# An antibody Fv against a bacterial carrier domain

The target was a bacterial carrier domain-containing protein, and the sequence used may represent just one domain of it. The site lay mainly on its C-terminal helix and the neighbouring loops, a surface that mixes acidic side chains, glutamines and exposed backbone with a few hydrophobic residues.

Target sequence: MIFEKLLTVFREVFLDEDLQIDGSTTAQDIPGWDSFVHVTLMVKVEETFGVQFDDDEIGGLADVGELQQLIAGKLG

Starting Fv: VH: QVQLVQSGAEVKKPGASVKVSCKASGYTFTDFAIHWVRQAPGQGLEWIGKIYPDSGKTHFNQKFEDRATLTVDRSTSTVYMELSSLRSEDTAVYYCAKPYGWGFAYWGQGTTVTVSS VL: DIQMTQSPSSLSASVGDRVTITCRTSGNIGRQLAWYQQKPGKAPKLLIYNADSLADAVPSRFSGSGSGTDYTLTISSLQPEDFATYYCQHSYGRLATFGGGTKVEIK

In silico complex, binder last:
Amino acid sequence: MIFEKLLTVFREVFLDEDLQIDGSTTAQDIPGWDSFVHVTLMVKVEETFGVQFDDDEIGGLADVGELQQLIAGKLG
Amino acid sequence: QVQLVQSGAEVKKPGASVKVSCKASGYTFTDFAIHWVRQAPGQGLEWIGKIYPDSGKTHFNQKFEDRATLTVDRSTSTVYMELSSLRSEDTAVYYCAKPYGWGFAYWGQGTTVTVSS
Amino acid sequence: DIQMTQSPSSLSASVGDRVTITCRTSGNIGRQLAWYQQKPGKAPKLLIYNADSLADAVPSRFSGSGSGTDYTLTISSLQPEDFATYYCQHSYGRLATFGGGTKVEIK
């Protein structure tokens, strides 16, 4: 459930309906994932899941798997 | 209910290898990393590494990179931890754990590995 | 690598006391921090995740606080069942590191 929504968010933000991701995916793996897009991505995630991240949480994420863990912890 | 069930106790000689299993249930197995942690008698907790079950990608504590291997069998929702070239200081209880946010909320029951001559 | 210093290594306290345990890191860990309680012969029990979020079924006398490099676990009124060893743990940089532990003993 979380992953499928997250994949939809990634595809919307990166404008690529065929984008594939997994827990090990990093910013270096997706063309165009710079600091501005990262903030946009996090805002869209917050809206989609009804959660809030602070600046330290946003800046500390290393891969999609960590983002998924953070979302799950906030929903709980 | 999230549950992590580990394989039974092992007794090994120095130089051997050990392989411990961790079977997960009660959640979507491929959604979360599985971590491995050990604790030698009378000592603190020591993180060994983690595996992402969807990709098989691993990250290790540098101390274990040369000797530890993590693998996954997605069809049985099972992670395996193998530690090679065992020494007496590898005697410990080995735990698998599942994260929830930035914490390990679920732990296996532990597997005692004893390395002795 | 991000180093972690947990203090004190042990303390003695009476039932009802306020107990504070600290972890300090060598760099900002983005609140990727947890606290655990461990009793002899048992797996660690998660108390706090995300630096300040109370884990399921954990009594409200436990709380976490902090950000950046300084983090604190507080037990507001120590109970007999709280005598245990406590560990902090960060998850920064796709790695994890545990603190050295704090043994809490009855005075």

All structures and effects described here were computed from models of the binding interface, and none was measured. Numbering runs sequentially along each chain rather than following an antibody scheme. Binder residues are marked VH or VL, and unmarked residues belong to the target.

In the starting model, CDR-H3 lay along the helix from E66 toward the terminal G76, with CDR-H1 beside it at Q68, Q69 and A72. CDR-H2 met the D22–S24 loop and D63, while VL reached D54, D56, G60–D63, E66 and G73. Each mutant was built on and compared with the baseline, the best design up to that point.

## VH F32Y/Y52L

The VH F32Y/Y52L mutant ranked far lower than the starting design, and its complex could not be modelled reliably. VH F32 in CDR-H1 had rested against Q69 and A72, while VH Y52 in CDR-H2 had covered G23, S24 and D63 and hydrogen-bonded to D63. Leucine cannot make that side-chain bond, but the added hydroxyl at VH 32 may also have mattered. Neither replacement was kept.

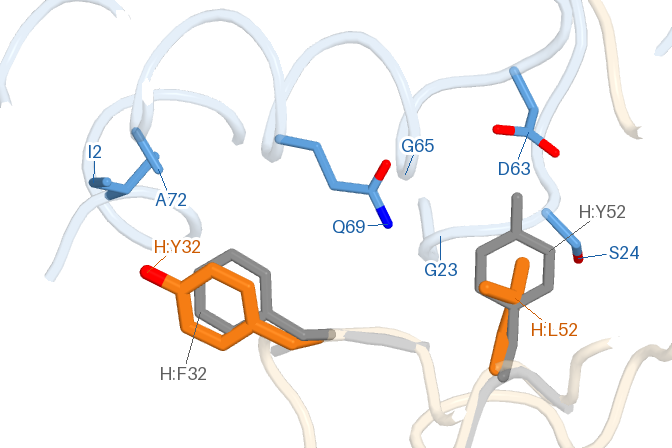
VH F32Y/Y52L near target G23, S24, D63, Q69 and A72, with old side chains in gray, new ones in orange and target residues in blue. In every panel, a dashed line is a polar contact in that particular model; the description keeps to bonds found in a majority of the models.

## VH Y100W/VL Y49R

VH Y100W/VL Y49R was computed to be favorable and became the baseline. In CDR-H3, VH Y100 had touched G73 and G76 and hydrogen-bonded to the G76 backbone. Tryptophan kept that bond, added one to the A72 backbone and lay against I2 and A72. In the framework, VL R49 only grazed G73 and G76, giving up the tyrosine's hydrogen bond to the G73 backbone.

Other contacts shifted too. VH W102 gained Q69, VL N50 gained G73, and VL R31 moved its salt bridge from D54 to E57, while VH F32 lost A72 and VH G101 lost its backbone-to-backbone bond with Q69. This mutant alone could not show which replacement was responsible.

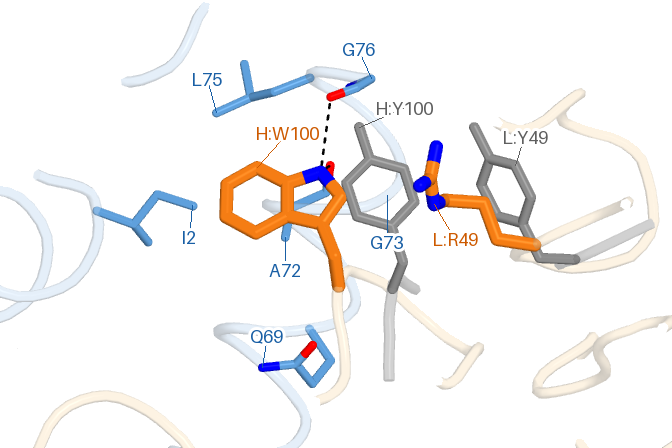
VH Y100W/VL Y49R with target I2, A72, G73 and G76.

## VL Y92R

VL Y92R was predicted to strengthen binding and was carried forward. The CDR-L3 tyrosine had hardly reached G60, whereas arginine settled against it. VH F32 also gained Q68, and the backbones of VH W100 and VH W102 formed hydrogen bonds to Q69. A flexible, positive side chain plausibly suited this acidic region, although it made no salt bridge.

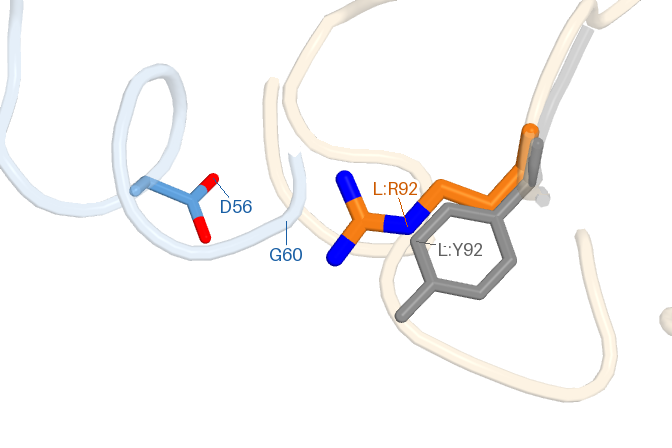
VL Y92R beside target D56 and G60.

## VH Y52K

VH Y52K was predicted to destabilize the complex severely, leaving no trustworthy binding arrangement. Lysine might in principle pair with the acidic D63, but it lacks the flat ring that had lain over G23 and S24. Positive charge was apparently no substitute for tyrosine's shape and hydroxyl, and the baseline stood.

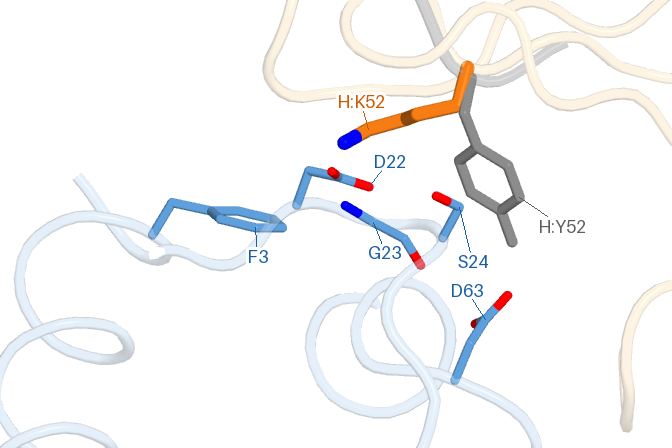
VH Y52K laid onto the earlier design's pose, near target G23, S24 and D63.

## VH G101I

With VH G101I the design ranked far lower, and the Fv could not be placed with confidence. This CDR-H3 glycine had hydrogen-bonded to Q69 through its backbone. A branched side chain probably crowded the helix or restricted the loop's conformation, so glycine stayed.

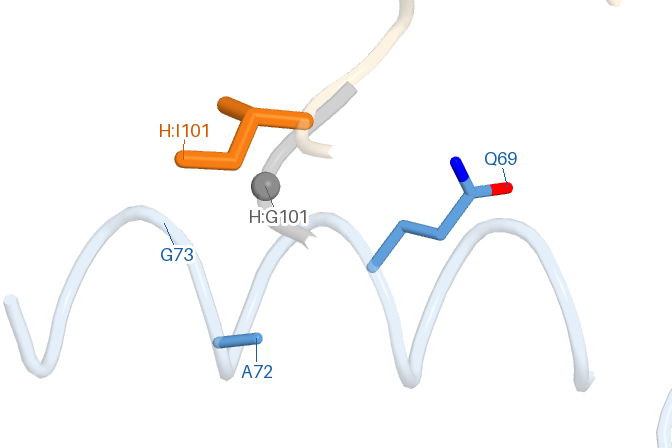
VH G101I facing target Q69, A72 and G73.

## VH D54E

The VH D54E mutant ranked higher and became the baseline. In CDR-H2, VH D54 had touched D22, placing like charges close together. Glutamate kept the contact without that close approach of charges. Its extra methylene probably let the carboxylate turn away, easing repulsion without changing the net charge.

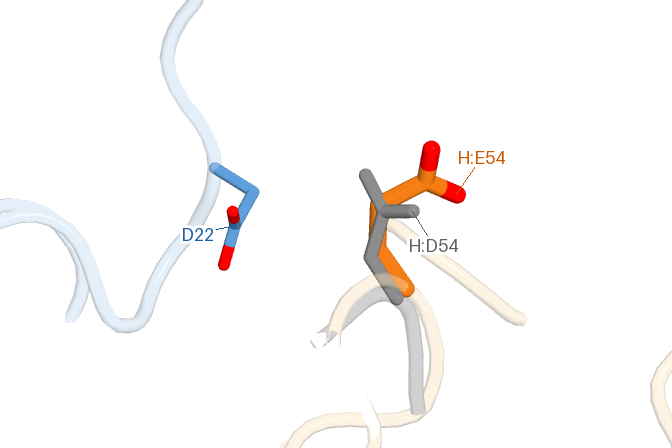
VH D54E next to target D22.

## VH D31L/S55Y

VH D31L/S55Y was computed to be highly unfavorable and gave no dependable model of the complex. VH D31 in CDR-H1 had touched F3 and made a backbone hydrogen bond to Q68, and VH S55 in CDR-H2 had hydrogen-bonded to S24. Both small polar residues gave way to bulkier, more hydrophobic ones. Either could have disrupted the fit, and both replacements were dropped.

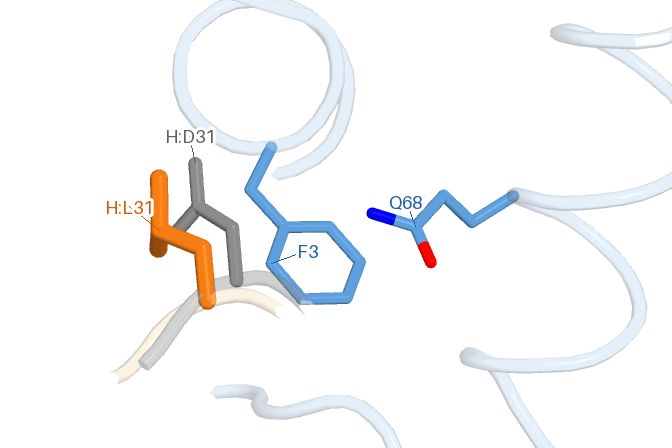
VH D31L, laid onto the earlier design's pose, with target F3 and Q68.

## VH S55T/VL R92W

VH S55T/VL R92W was predicted to weaken binding sharply and was discarded. The direct contacts looked much the same, since threonine still bonded to S24 and tryptophan still met G60. However, the neighbouring VL G93 lost its backbone hydrogen bond to E66. The large ring may have shifted CDR-L3, or the lost positive charge may have mattered, but a contribution from threonine could not be excluded.

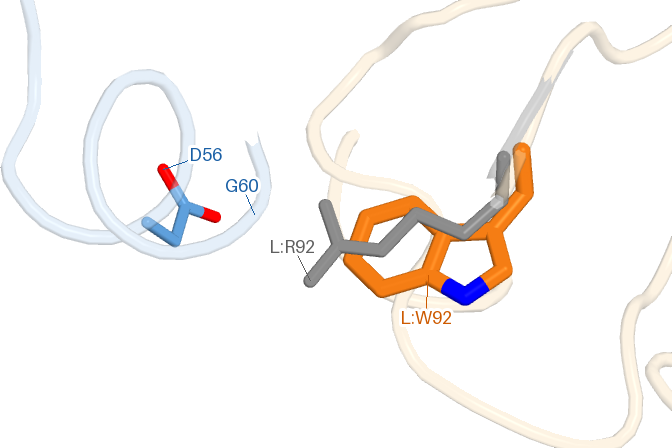
VL R92W beside target D56 and G60.

## VH F32L

VH F32L ranked far below the baseline. Leucine touched Q68 as phenylalanine had, yet the backbone hydrogen bonds from VH W100 and VH W102 to Q69 disappeared, as did that from VL G93 to E66. The retained phenylalanine therefore seemed to help position the surrounding loops, a role that its own contact did not reveal.

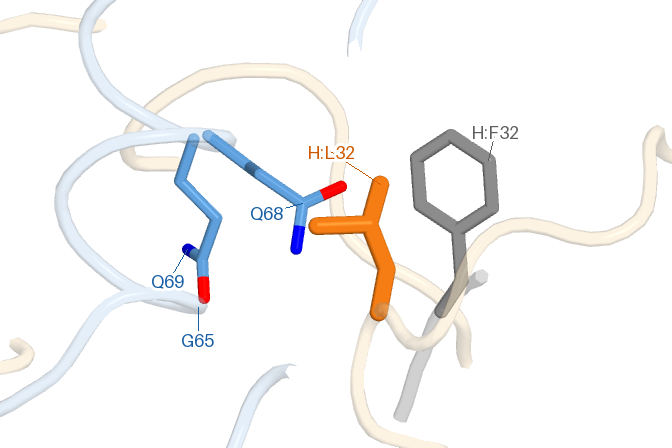
VH F32L near target G65, Q68 and Q69.

## VL G30L

VL G30L was computed to be unfavorable and was not kept. The CDR-L1 glycine had only brushed D56 and E57, and leucine made fuller contact with D56. New hydrogen bonds linked VH S55 to D22 and VL N50 to the G73 backbone. Against this, VL R31 lost its E57 salt bridge, VH W100 its bond to the A72 backbone, and VH W102 its L61 contact. Filling the gap appeared to nudge the whole Fv out of position.

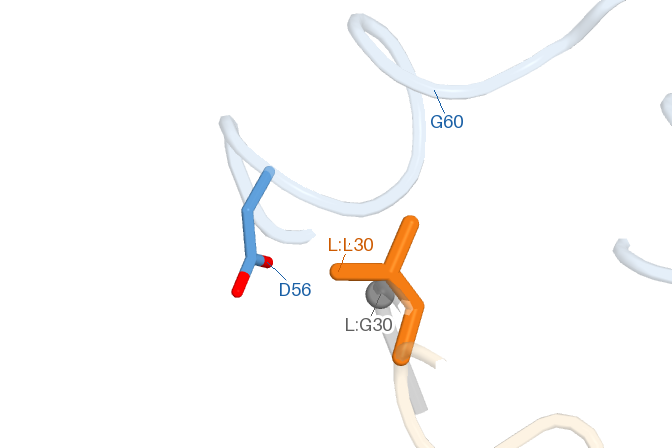
VL G30L near target D56 and G60.

## VH W100Y

Restoring tyrosine with VH W100Y was predicted to weaken binding, so tryptophan remained. Tyrosine preserved the A72 contact and the backbone bond to Q69, but lost I2 and the hydrogen bonds to the backbones of A72 and G76. This reversion isolated a benefit of tryptophan, whose larger ring system presumably bridged the end of the helix and the target's N-terminus better.

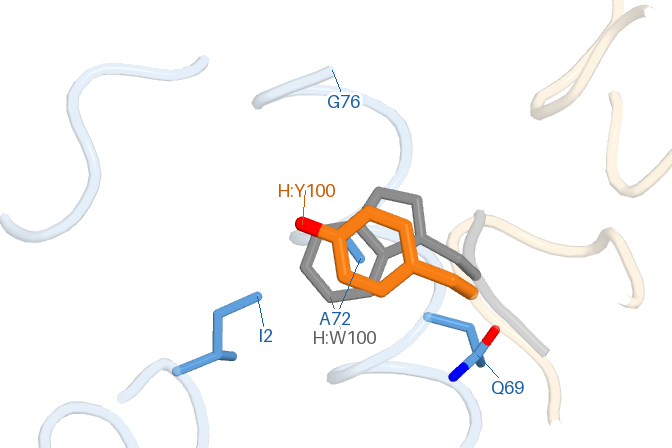
VH W100Y with target I2, Q69, A72 and G76.

## VH Y52H

The VH Y52H mutant ranked much lower and was set aside. Histidine still lay against G23 and S24 but made no hydrogen bond to D63, and new bonds from VH S55 to D22 did not compensate. Together with the lysine result, this suggested that the position needed both a ring and a hydroxyl able to reach D63.

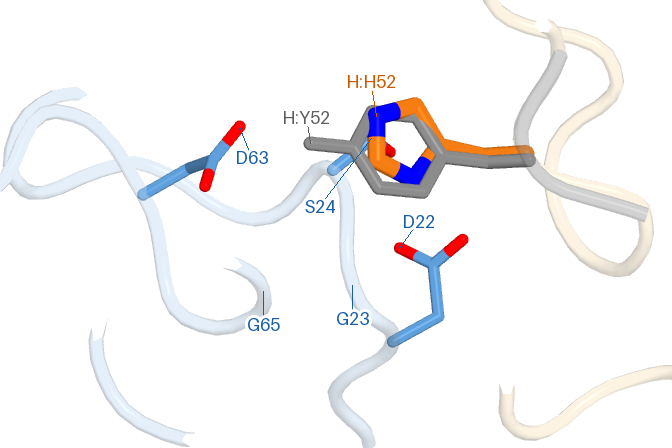
VH Y52H among target D22, G23, S24 and D63.

## VL G30E

VL G30E was predicted to destabilize the complex, and glycine was retained. Glutamate pressed against D56, bringing like charges together. Although VH S55 gained hydrogen bonds to D22 and VH K57 a salt bridge with D29, VH W100 again lost its bond to the A72 backbone. Since neutral leucine had also ranked lower, crowding was the likely shared cause, with repulsion a possible extra cost here.

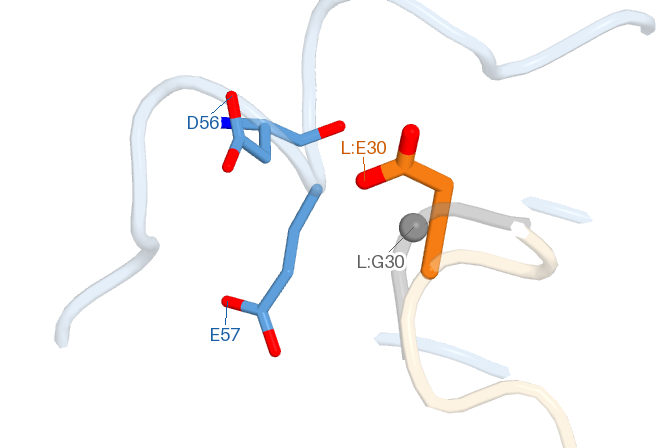
VL G30E facing target D56 and E57.

## VH W102F

VH W102F was predicted to stabilize the complex and became the baseline. At this CDR-H3 position, phenylalanine kept tryptophan's contacts with E66, Q69 and L70 and its backbone bond to Q69, while giving up L61. The smaller ring may have fitted the helix more comfortably, though the contacts alone did not explain the gain.

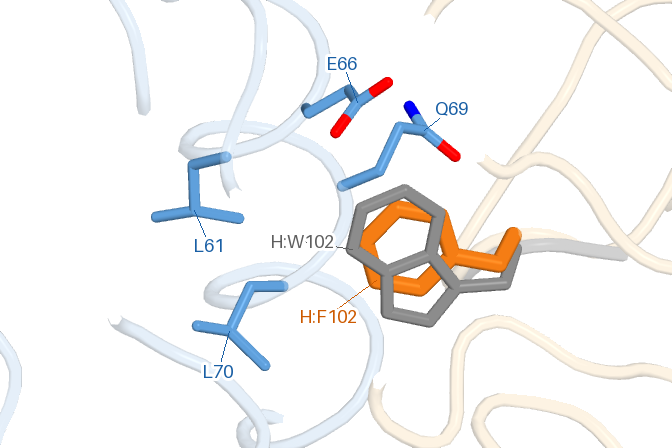
VH W102F against target L61, E66, Q69 and L70.

## VH F102R

VH F102R was computed to be strongly unfavorable, and the position of the Fv became uncertain. Phenylalanine had rested on L70 and alongside E66 and Q69. Despite the nearby acid, this spot seemed to call for a hydrophobic ring rather than a charge that is costly to bury. Phenylalanine stayed.

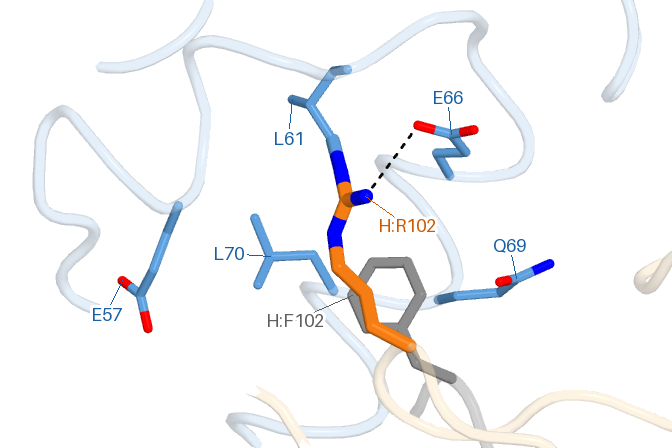
VH F102R near target L61, E66, Q69 and L70.

## VL G93K

VL G93K ranked about level with the baseline and was not adopted. Lysine preserved the CDR-L3 backbone hydrogen bond to E66 and added no contact of its own. The position evidently had room for a side chain, but the positive charge brought no clear benefit.

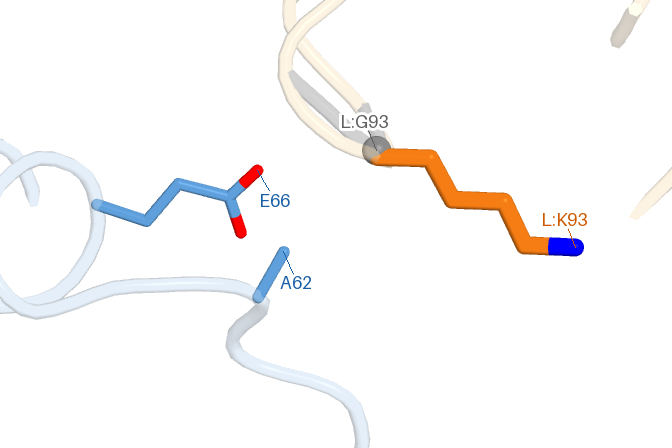
VL G93K beside target A62 and E66.

## VL R49Y

The reversion VL R49Y was computed to be essentially neutral, so arginine stayed. By this stage VL R49 touched G76 and hydrogen-bonded to its backbone, whereas tyrosine lay against G73 and G76 without that bond. Either residue served, suggesting that the earlier gain from VH Y100W/VL Y49R came mainly from the tryptophan.

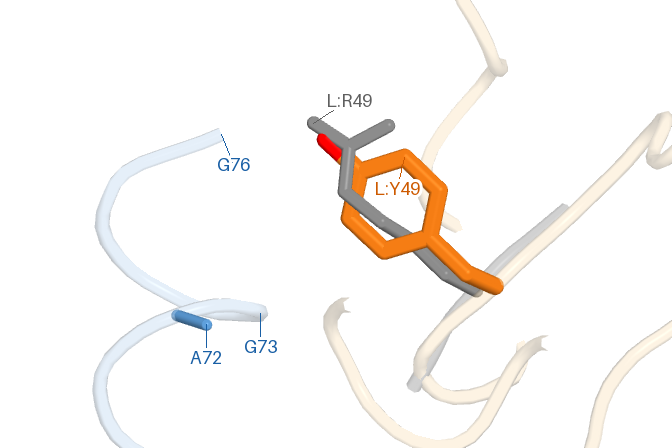
VL R49Y near target A72, G73 and G76.

## VL G93P

VL G93P ranked lower and was not kept. The backbone hydrogen bond to E66 vanished, leaving only glancing contact with A62 and E66. Proline has no amide hydrogen to donate and also stiffens the loop, either of which could explain why it differed from glycine and lysine.

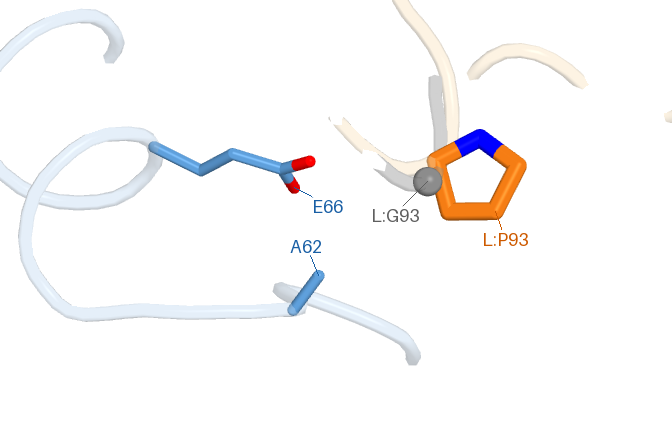
VL G93P beside target A62 and E66.

## The best design

The best design carried VH D54E/Y100W/W102F and VL Y49R/Y92R. It ranked far higher than the starting Fv, and its interface was predicted with confidence.

Final Fv: VH: QVQLVQSGAEVKKPGASVKVSCKASGYTFTDFAIHWVRQAPGQGLEWIGKIYPESGKTHFNQKFEDRATLTVDRSTSTVYMELSSLRSEDTAVYYCAKPWGFGFAYWGQGTTVTVSS VL: DIQMTQSPSSLSASVGDRVTITCRTSGNIGRQLAWYQQKPGKAPKLLIRNADSLADAVPSRFSGSGSGTDYTLTISSLQPEDFATYYCQHSRGRLATFGGGTKVEIK

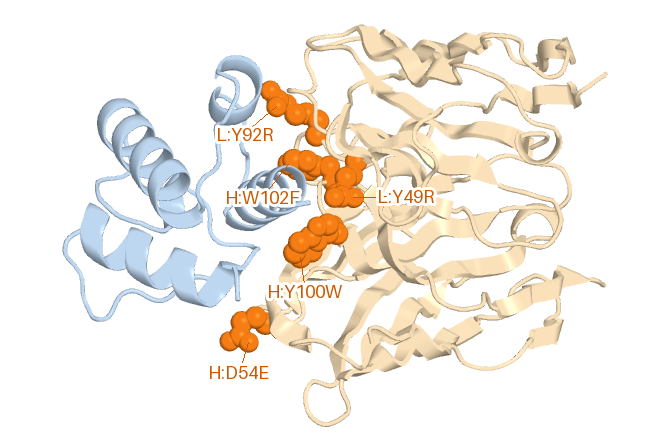
The whole final complex, with the target in pale blue, the binder in pale orange and side chains that differ from the start as orange spheres.

## What this target wants from a binder

The predictions favored a closely fitted CDR-H3 along the C-terminal helix. Tryptophan at VH 100 reached I2, A72 and the G76 backbone, glycine at VH 101 allowed a close approach, and phenylalanine at VH 102 covered E66, Q69 and L70. All of them hydrogen-bonded to Q69 through their backbones, apparently supported by phenylalanine at VH 32, next to Q68.

At the D22–S24 loop, the models preferred tyrosine at VH 52, bonded to D63, and glutamate over aspartate at VH 54. On the VL side, they favored arginine over tyrosine at VL 92, glycine at VL 30, and a residue at VL 93 that kept its backbone bond to E66. VL R31 paired with E57 and VL R94 contacted A62, D63 and E66, though neither was varied. VL 49 accepted arginine or tyrosine.

The predictions argued against added bulk at VH 101 or VL 30, leucine at VH 32, lysine or histidine at VH 52, proline at VL 93, and acidic groups held close to D22 or D56. Although the site was acidic, positive charge was no general remedy: it added nothing clear at VL 93 and was computed to be very costly in place of the aromatic rings at VH 52 and VH 102.